# Minibinder variants against an archaeal MIP18 family-like domain-containing protein

Target sequence: MITKKDVVEALSQCKDPELDADIVNLGLIYGINVAEPGDVKITLTMTSAMCPVTSLILADAQLRLESIPNIGKVELELVWDPMWSPDMMSDEIKYRT

Starting binder: QPHYTPAERRMYELEGDVIDRLIDRLEQGSADAERLFRMAAAEYADVAPTHPEQARLLRAIAAVGPNDPRELRRLRRENRRRLREFRRAVQ

A model of the two together, with the target as the first chain:
């Protein structure tokens, strides 16, 4: 059975190249839903609507989730409300720069 | 010799890695991979002029889709060659 922990571990490998931090620590993941038989829906955002590589970051996330053993369907929903802000970053990376 | 910022280097690496893995999924018949390639090709055509070779590659792969394994292998080799050349140039 797929757990939220499995999903978070996979998403923690996805990095935003502009900020050099993973999308979990950046606070870009707004929701994780895991349903039987292992279907996963992620609600997420990006640091800017003007990000030139948004589709490739989404593809990276999709591919990493699809590599979880026994994964079902993977759906990523990109949302812009609430808008991301730097305050959403984890303490681990918030003061790193 | 080209000068890349650290962010540009990470972006180039991400682009190459994701392209390689999406080709694997296209060869396996993934409809999600087809959709993701078409989205990326469209995005790069409109918003990322600083990445013209990646834009050309994404468009070529999207045009081929899952239907020509020989051409997909050629495009993967091209992508991998470009990554190797990039890595040597920035060392």
């Amino acid at each position: 059975m797929i757990t939220k922990k499995d999903v978070v571990e996979a998403l923690s490998q996805c990095k935003d190249p502009e900020l050099d931090a993973d999308i979990v620590n950046l606070g870009l993941i707004y929701g994780i839903n895991v349903a039987e038989p292992g279907d996963v829906k992620i609600t997420l955002t990006m640091t800017s609507a003007m990000c030139p590589v948004t589709s490739l970051i989404l593809a990276d996330a999709q591919l990493r989730l699809e590599s979880i053993p026994n994964i079902g369907k993977v759906e990523l929903e990109l949302v812009w409300d609430p808008m991301w802000s730097p305050d959403m970053m984890s303490d681990e990376i918030k003061y790193r720069t | 010799q080209p000068h890349y910022t650290p962010a540009e280097r990470r972006m180039y690496e991400l682009e190459g890695d994701v392209i390689d893995r999406l080709i694997d999924r296209l060869e396996q018949g993934s409809a999600d991979a087809e959709r993701l390639f078409r989205m990326a090709a469209a995005e790069y055509a409109d918003v990322a002029p600083t990445h013209p070779e990646q834009a050309r590659l994404l468009r070529a792969i999207a045009a081929v889709g899952p239907n020509d394994p020989r051409e997909l292998r050629r495009l993967r080799r091209e992508n991998r060659r470009r990554l190797r050349e990039f890595r040597r140039a920035v060392q």

All structures and binding outcomes here were predicted by computation, not measured.

## 1. Y44E

Y44, on the binder's second helix, rested against target L56. Introduced into the binder, Y44E lowered the predicted affinity, so the starting design remained the parent, the best design so far. The glutamate made no lasting contact with the target. An aromatic ring may have suited this edge of the interface, or the binder's own fold, better than a charge.

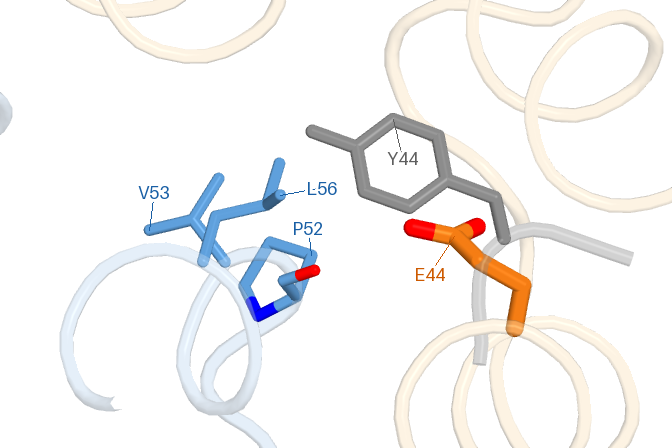
Y44E near target P52, V53 and L56, with the old side chain in gray, the new one in orange and target residues in blue. Dashes in these pictures mark polar contacts in a single prediction; the description keeps to bonds found in a majority of the models.

## 2. L36G

Binder L36, also on helix 2, lay against target A59 and Q62. The L36G variant was predicted to bind less tightly than the parent and was dropped. Glycine kept neither contact, and binder R21 lost its packing against target L63. Removing the side chain probably cost nonpolar surface, and glycine may also have loosened the helix.

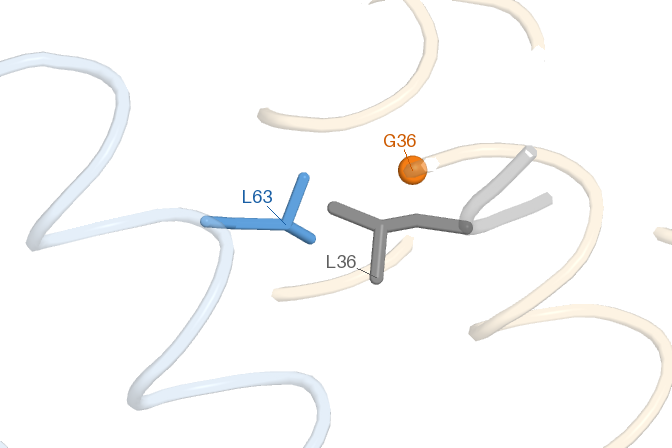
L36G near target L63, with the old binder overlaid on the new pose.

## 3. R10L

The R10L swap replaced a helix 1 arginine that lay against target P17 and D20, donating a hydrogen bond to the proline's backbone and forming a salt bridge with the aspartate. The predicted outcome was a steep decline in binding, and the parent stayed. The variant could not be placed reliably on the target. A likely cause was that leucine had no polar group to offer this target loop.

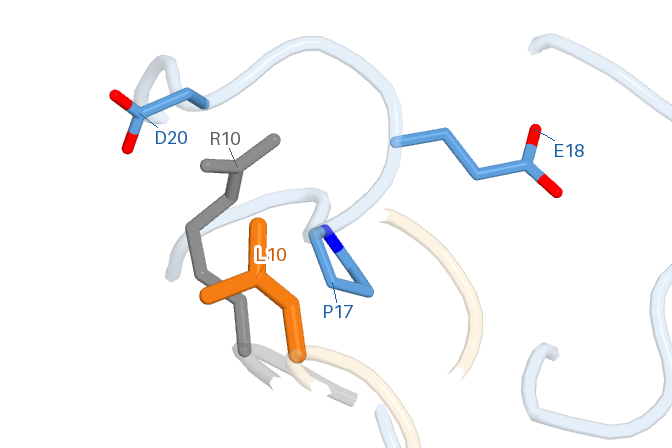
R10L beside target P17, E18 and D20.

## 4. L36V

This variant shortened the binder leucine that touched target A59 and Q62. Swapping in valine left a weaker binder in the prediction, and L36 was retained. V36 still reached both residues, but binder R21 came off target L63 and binder E43 lost its hydrogen bond to the backbone of target S55. Valine, smaller and less comfortable in a helix, may have altered how the binder sat.

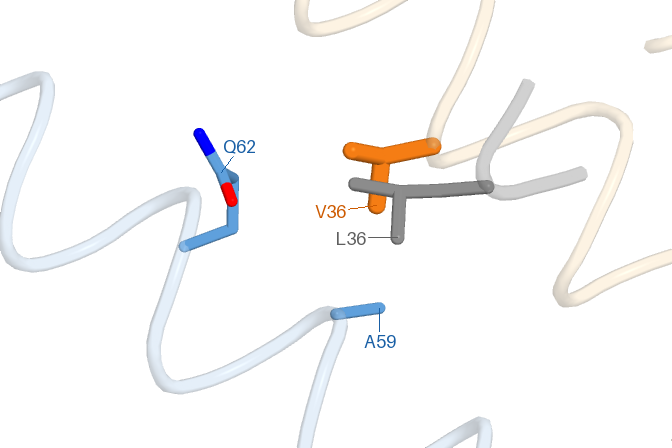
L36V beside target A59 and Q62.

## 5. R25E

Binder R25, on helix 1, leaned on target L63 and E66 and formed a salt bridge with the latter. R25E came out a loser for predicted binding and was set aside. The glutamate only grazed target L63 and S67, and binder E43 lost its hydrogen bonds to target S55. Reversing the charge probably turned attraction to target E66 into repulsion.

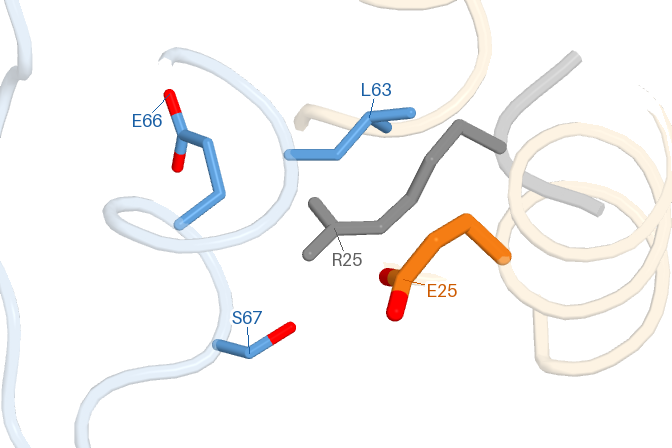
R25E with target L63, E66 and S67.

## 6. E15A

Binder E15, on helix 1, sat against target L56. What E15A did was boost predicted binding, and this variant became the parent. Alanine kept the contact, binder L14 now reached target L56 too, and binder D17 was no longer close to the like-charged target D60. A small nonpolar side chain probably suited the target leucine better than a carboxylate, which prefers to stay in water.

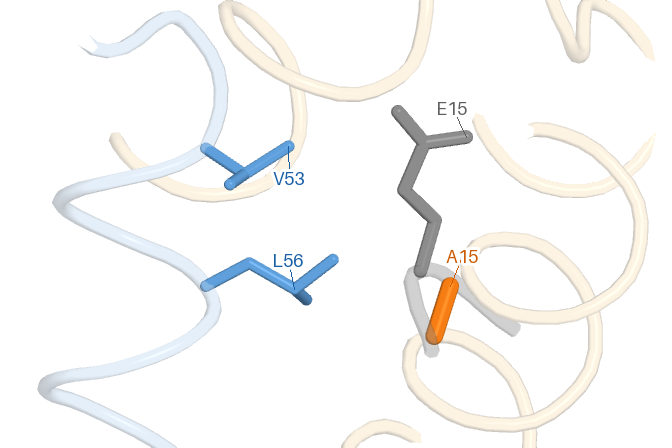
E15A with target V53 and L56.

## 7. H51F

H51 lay in a binder loop and had no stable contact with the target. With H51F introduced, the predicted affinity was essentially conserved, and the parent was unchanged. Phenylalanine did not engage the target either, so the position was probably too remote to matter.

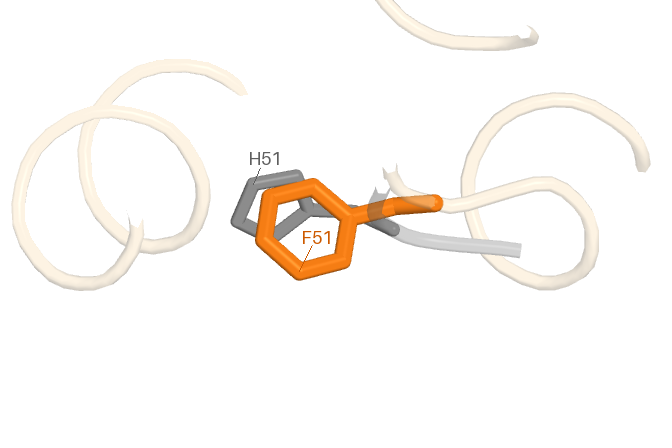
H51F, with no target residue near enough to be drawn.

## 8. R25K

Lysine replaced the binder arginine that touched target L63 and paired with target E66. The modelled R25K complex held together about as tightly as the parent's, and the swap was not carried forward. K25 kept the salt bridge but not the packing, which suggested that positive charge was the main contribution here.

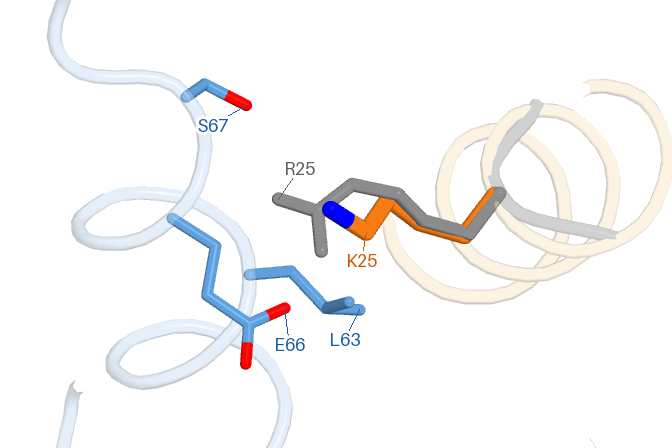
R25K with target L63, E66 and S67.

## 9. R25M

The R25M swap put an uncharged chain in place of the same arginine, next to target L63 and E66. The outcome was a decline in computed binding, so R25 stayed. Methionine lay against target E66 but could not form a salt bridge. Together with the lysine and glutamate variants, this pointed to a need for a positive charge that side-chain length alone could not meet.

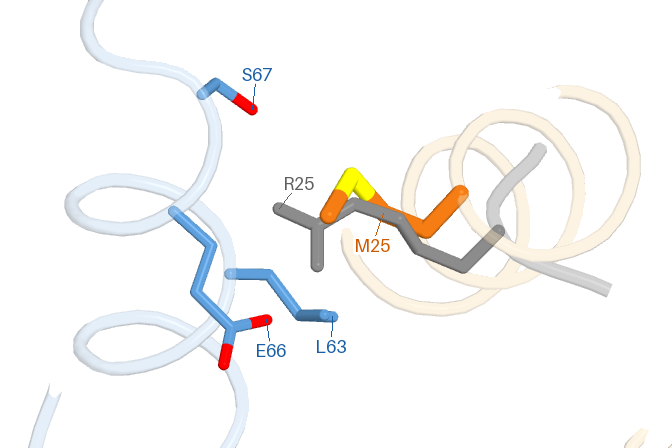
R25M with target L63, E66 and S67.

## 10. L14R

Binder L14, on helix 1, was nestled among target P17, L56 and D60. Swapping in arginine was predicted to leave a far weaker binder, and the variant was dropped. No dependable binding arrangement emerged. Although target D60 offered an opposite charge, a long charged side chain probably could not be accommodated between the nonpolar proline and leucine.

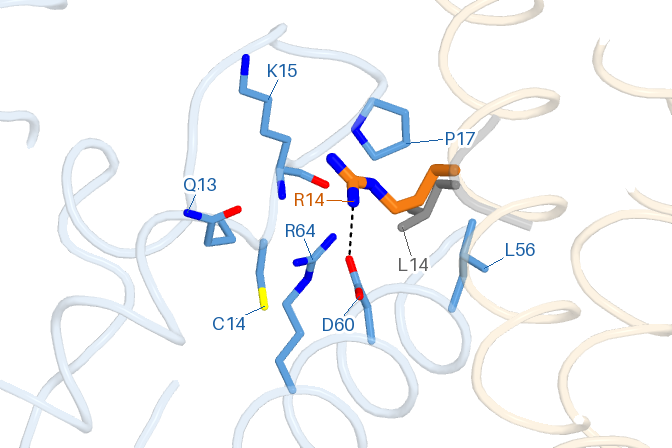
L14R among target Q13, C14, K15, P17, L56, D60 and R64.

## 11. G16A

G16 sat within binder helix 1 and made no persistent target contact. G16A was a winner for predicted binding and joined E15A in the parent. Alanine did not touch the target either. Its neighbour D17, however, gained a salt bridge with target R64 while returning close to target D60. Binder V47 also met target L56, and binder M11 lost touch with target P17. Alanine favors a helix much more than glycine does, so the benefit may have come from a steadier helix 1.

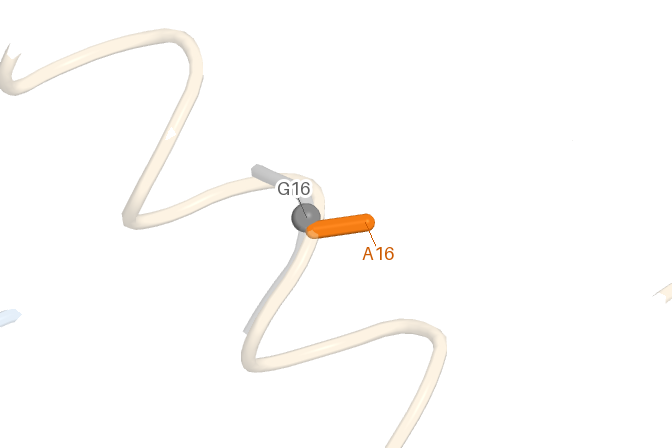
G16A, with no target residue within drawing range.

## 12. Y44E

Y44E was made again, now in a parent where binder Y44 had no regular contact with the target. What the swap did was reduce predicted binding, and the tyrosine was kept. E44 made no contact either, so contacts did not explain the result. The ring may have helped support the binder's fold.

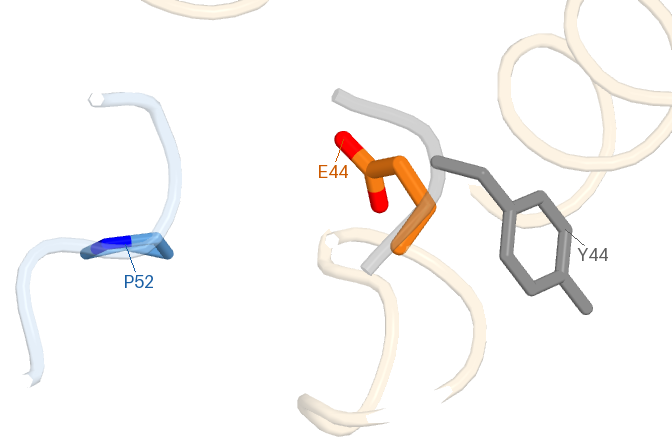
Y44E near target P52, with the old binder overlaid on the new pose.

## 13. M11F

Binder M11, on helix 1, touched target V53. Introducing M11F severely compromised the predicted affinity, and the parent stayed. The ring reached target P17 and L56 as well as V53. On helix 2, however, binder L36 replaced M39 against target A59 and Q62, and binder R35 lost its salt bridge with target E66. The rigid ring may have pushed the binder out of a fit that flexible methionine allowed.

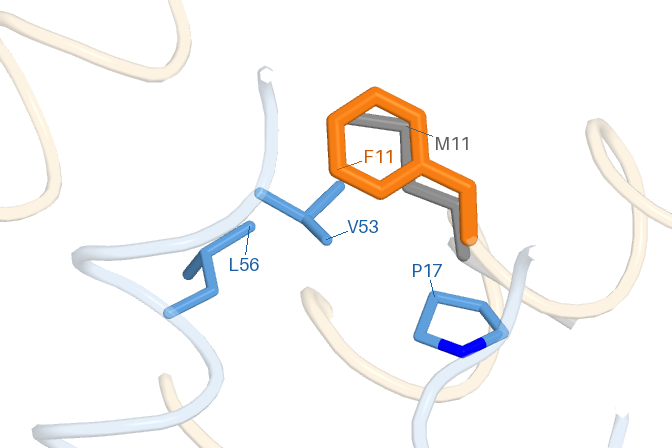
M11F with target P17, V53 and L56.

## 14. E43D

In this parent, binder E43 on helix 2 lay against target L56 and A59. The E43D variant bound less tightly than the parent in the prediction and was not kept. Aspartate touched and hydrogen-bonded to target S55, but the binder shifted. Binder R35 lost its salt bridge with target E66, and binder R21 and R25 lost packing against target R64 and E66, respectively. A shorter acid probably suited the nonpolar patch even less than glutamate did.

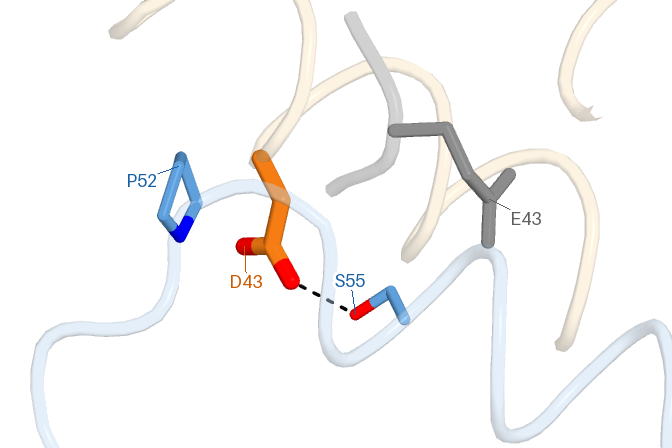
E43D near target P52 and S55, with the old binder overlaid on the new pose.

## 15. D46Y

The D46Y swap replaced a helix 2 aspartate that touched target V53 and S55 and hydrogen-bonded to the backbone of target S55 and L56. The result was a fall in predicted binding, so D46 was retained. Tyrosine found no stable contact, and the binder moved, with R35 losing target E66 and M39 losing target A59 and Q62. The aspartate probably capped the start of the target helix, where exposed backbone NH groups favor a small, negatively charged acceptor.

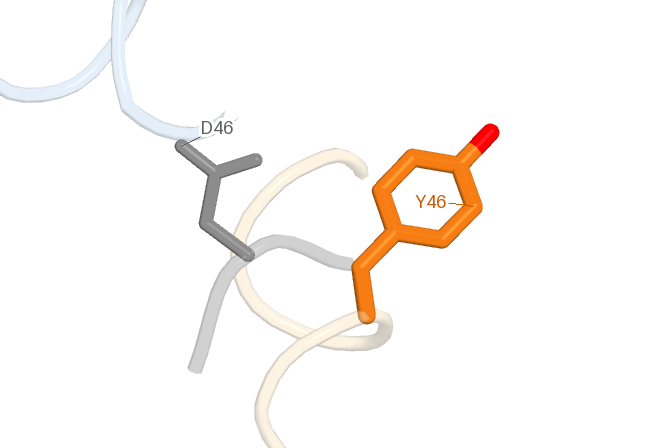
D46Y, with the old binder overlaid on the new pose and no target residue near enough to be drawn.

## 16. E43V

Valine replaced the binder glutamate that rested on target L56 and A59. Swapping in E43V left a stronger predicted binder, which became the parent. V43 sat against target L56, while binder A15 and V47 lost contact with that residue. As at binder position 15, the gain plausibly came from exchanging an acid for a compact nonpolar group beside the target leucine.

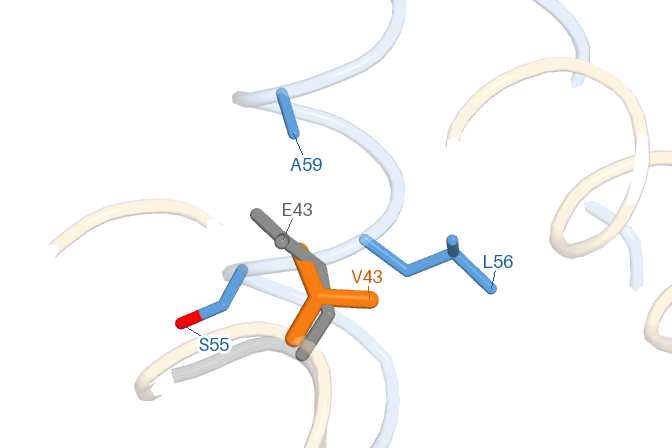
E43V with target S55, L56 and A59.

## 17. R10N

Binder R10 still lay along the target loop, hydrogen-bonded to the P17 backbone and paired with D20. R10N was roughly neutral for predicted binding, and the parent kept its arginine. Asparagine preserved the packing and hydrogen bond at target P17 but gave up target D20. Set beside R10L, though that was made in an earlier parent, this suggested that the hydrogen bond mattered more than the salt bridge.

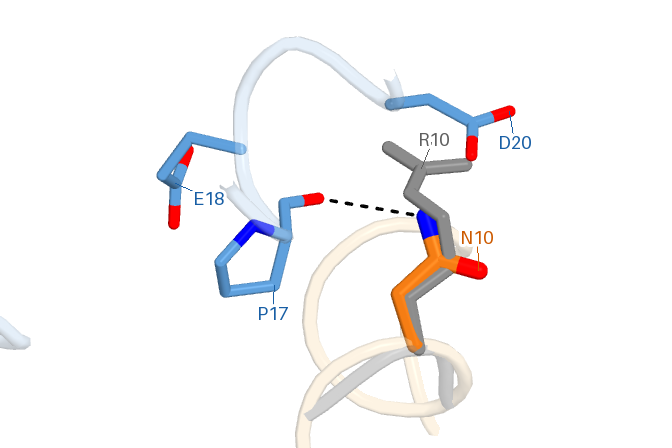
R10N beside target P17, E18 and D20.

## 18. L22V

Binder L22, on helix 1, touched target L63. What L22V did was leave predicted binding about as it was, and the swap was not adopted. Valine only brushed target L63, while binder R21 gained a salt bridge with target D60. Either the leucine contact was minor or the new charge pair made up for it.

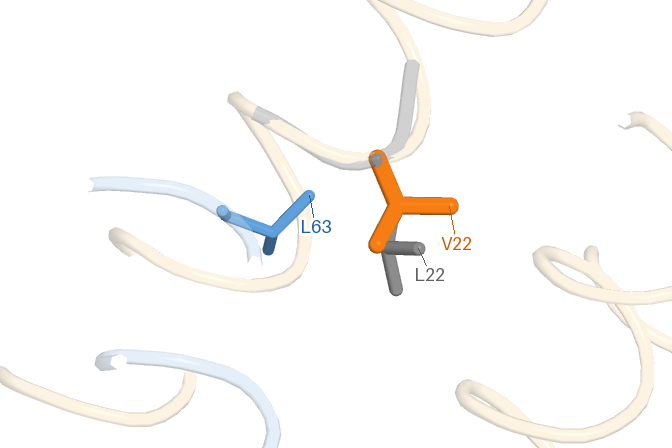
L22V beside target L63.

## The best design

The best design was variant 16, carrying E15A/G16A/E43V. It was predicted to bind far better than the starting design, and its interface was modelled with confidence.

Final binder: QPHYTPAERRMYELAADVIDRLIDRLEQGSADAERLFRMAAAVYADVAPTHPEQARLLRAIAAVGPNDPRELRRLRRENRRRLREFRRAVQ

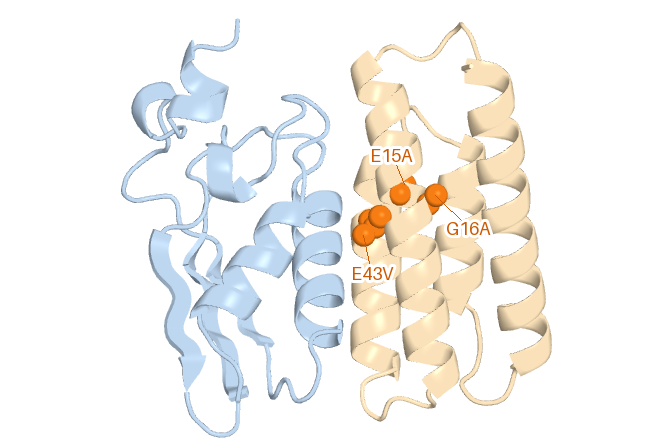
The whole final complex, with the target in pale blue, the binder in pale orange and the E15A/G16A/E43V side chains as orange spheres.

## What this target wants from a binder

The predictions favored nonpolar cover for target P17, V53 and L56, supplied by binder M11, L14, V18 and V43. Compact nonpolar residues did better than acids at binder positions 15 and 43. Farther along the target helix, binder M39 covered A59, Q62 and L63. Away from the contact surface, alanine was preferred to glycine at binder position 16, probably for helix stability.

Around this patch, the predictions favored a hydrogen-bond donor at binder position 10 for the backbone of target P17, aspartate at binder position 46 for the backbone of target T54 to L56, and arginine or lysine at binder position 25 for target E66.

The swaps most worth avoiding, by predicted loss, were R10L, M11F and L14R, all facing target P17. The predictions also disfavored removing the positive charge at binder position 25, shrinking L36, and placing aspartate at 43, glutamate at 44 or tyrosine at 46.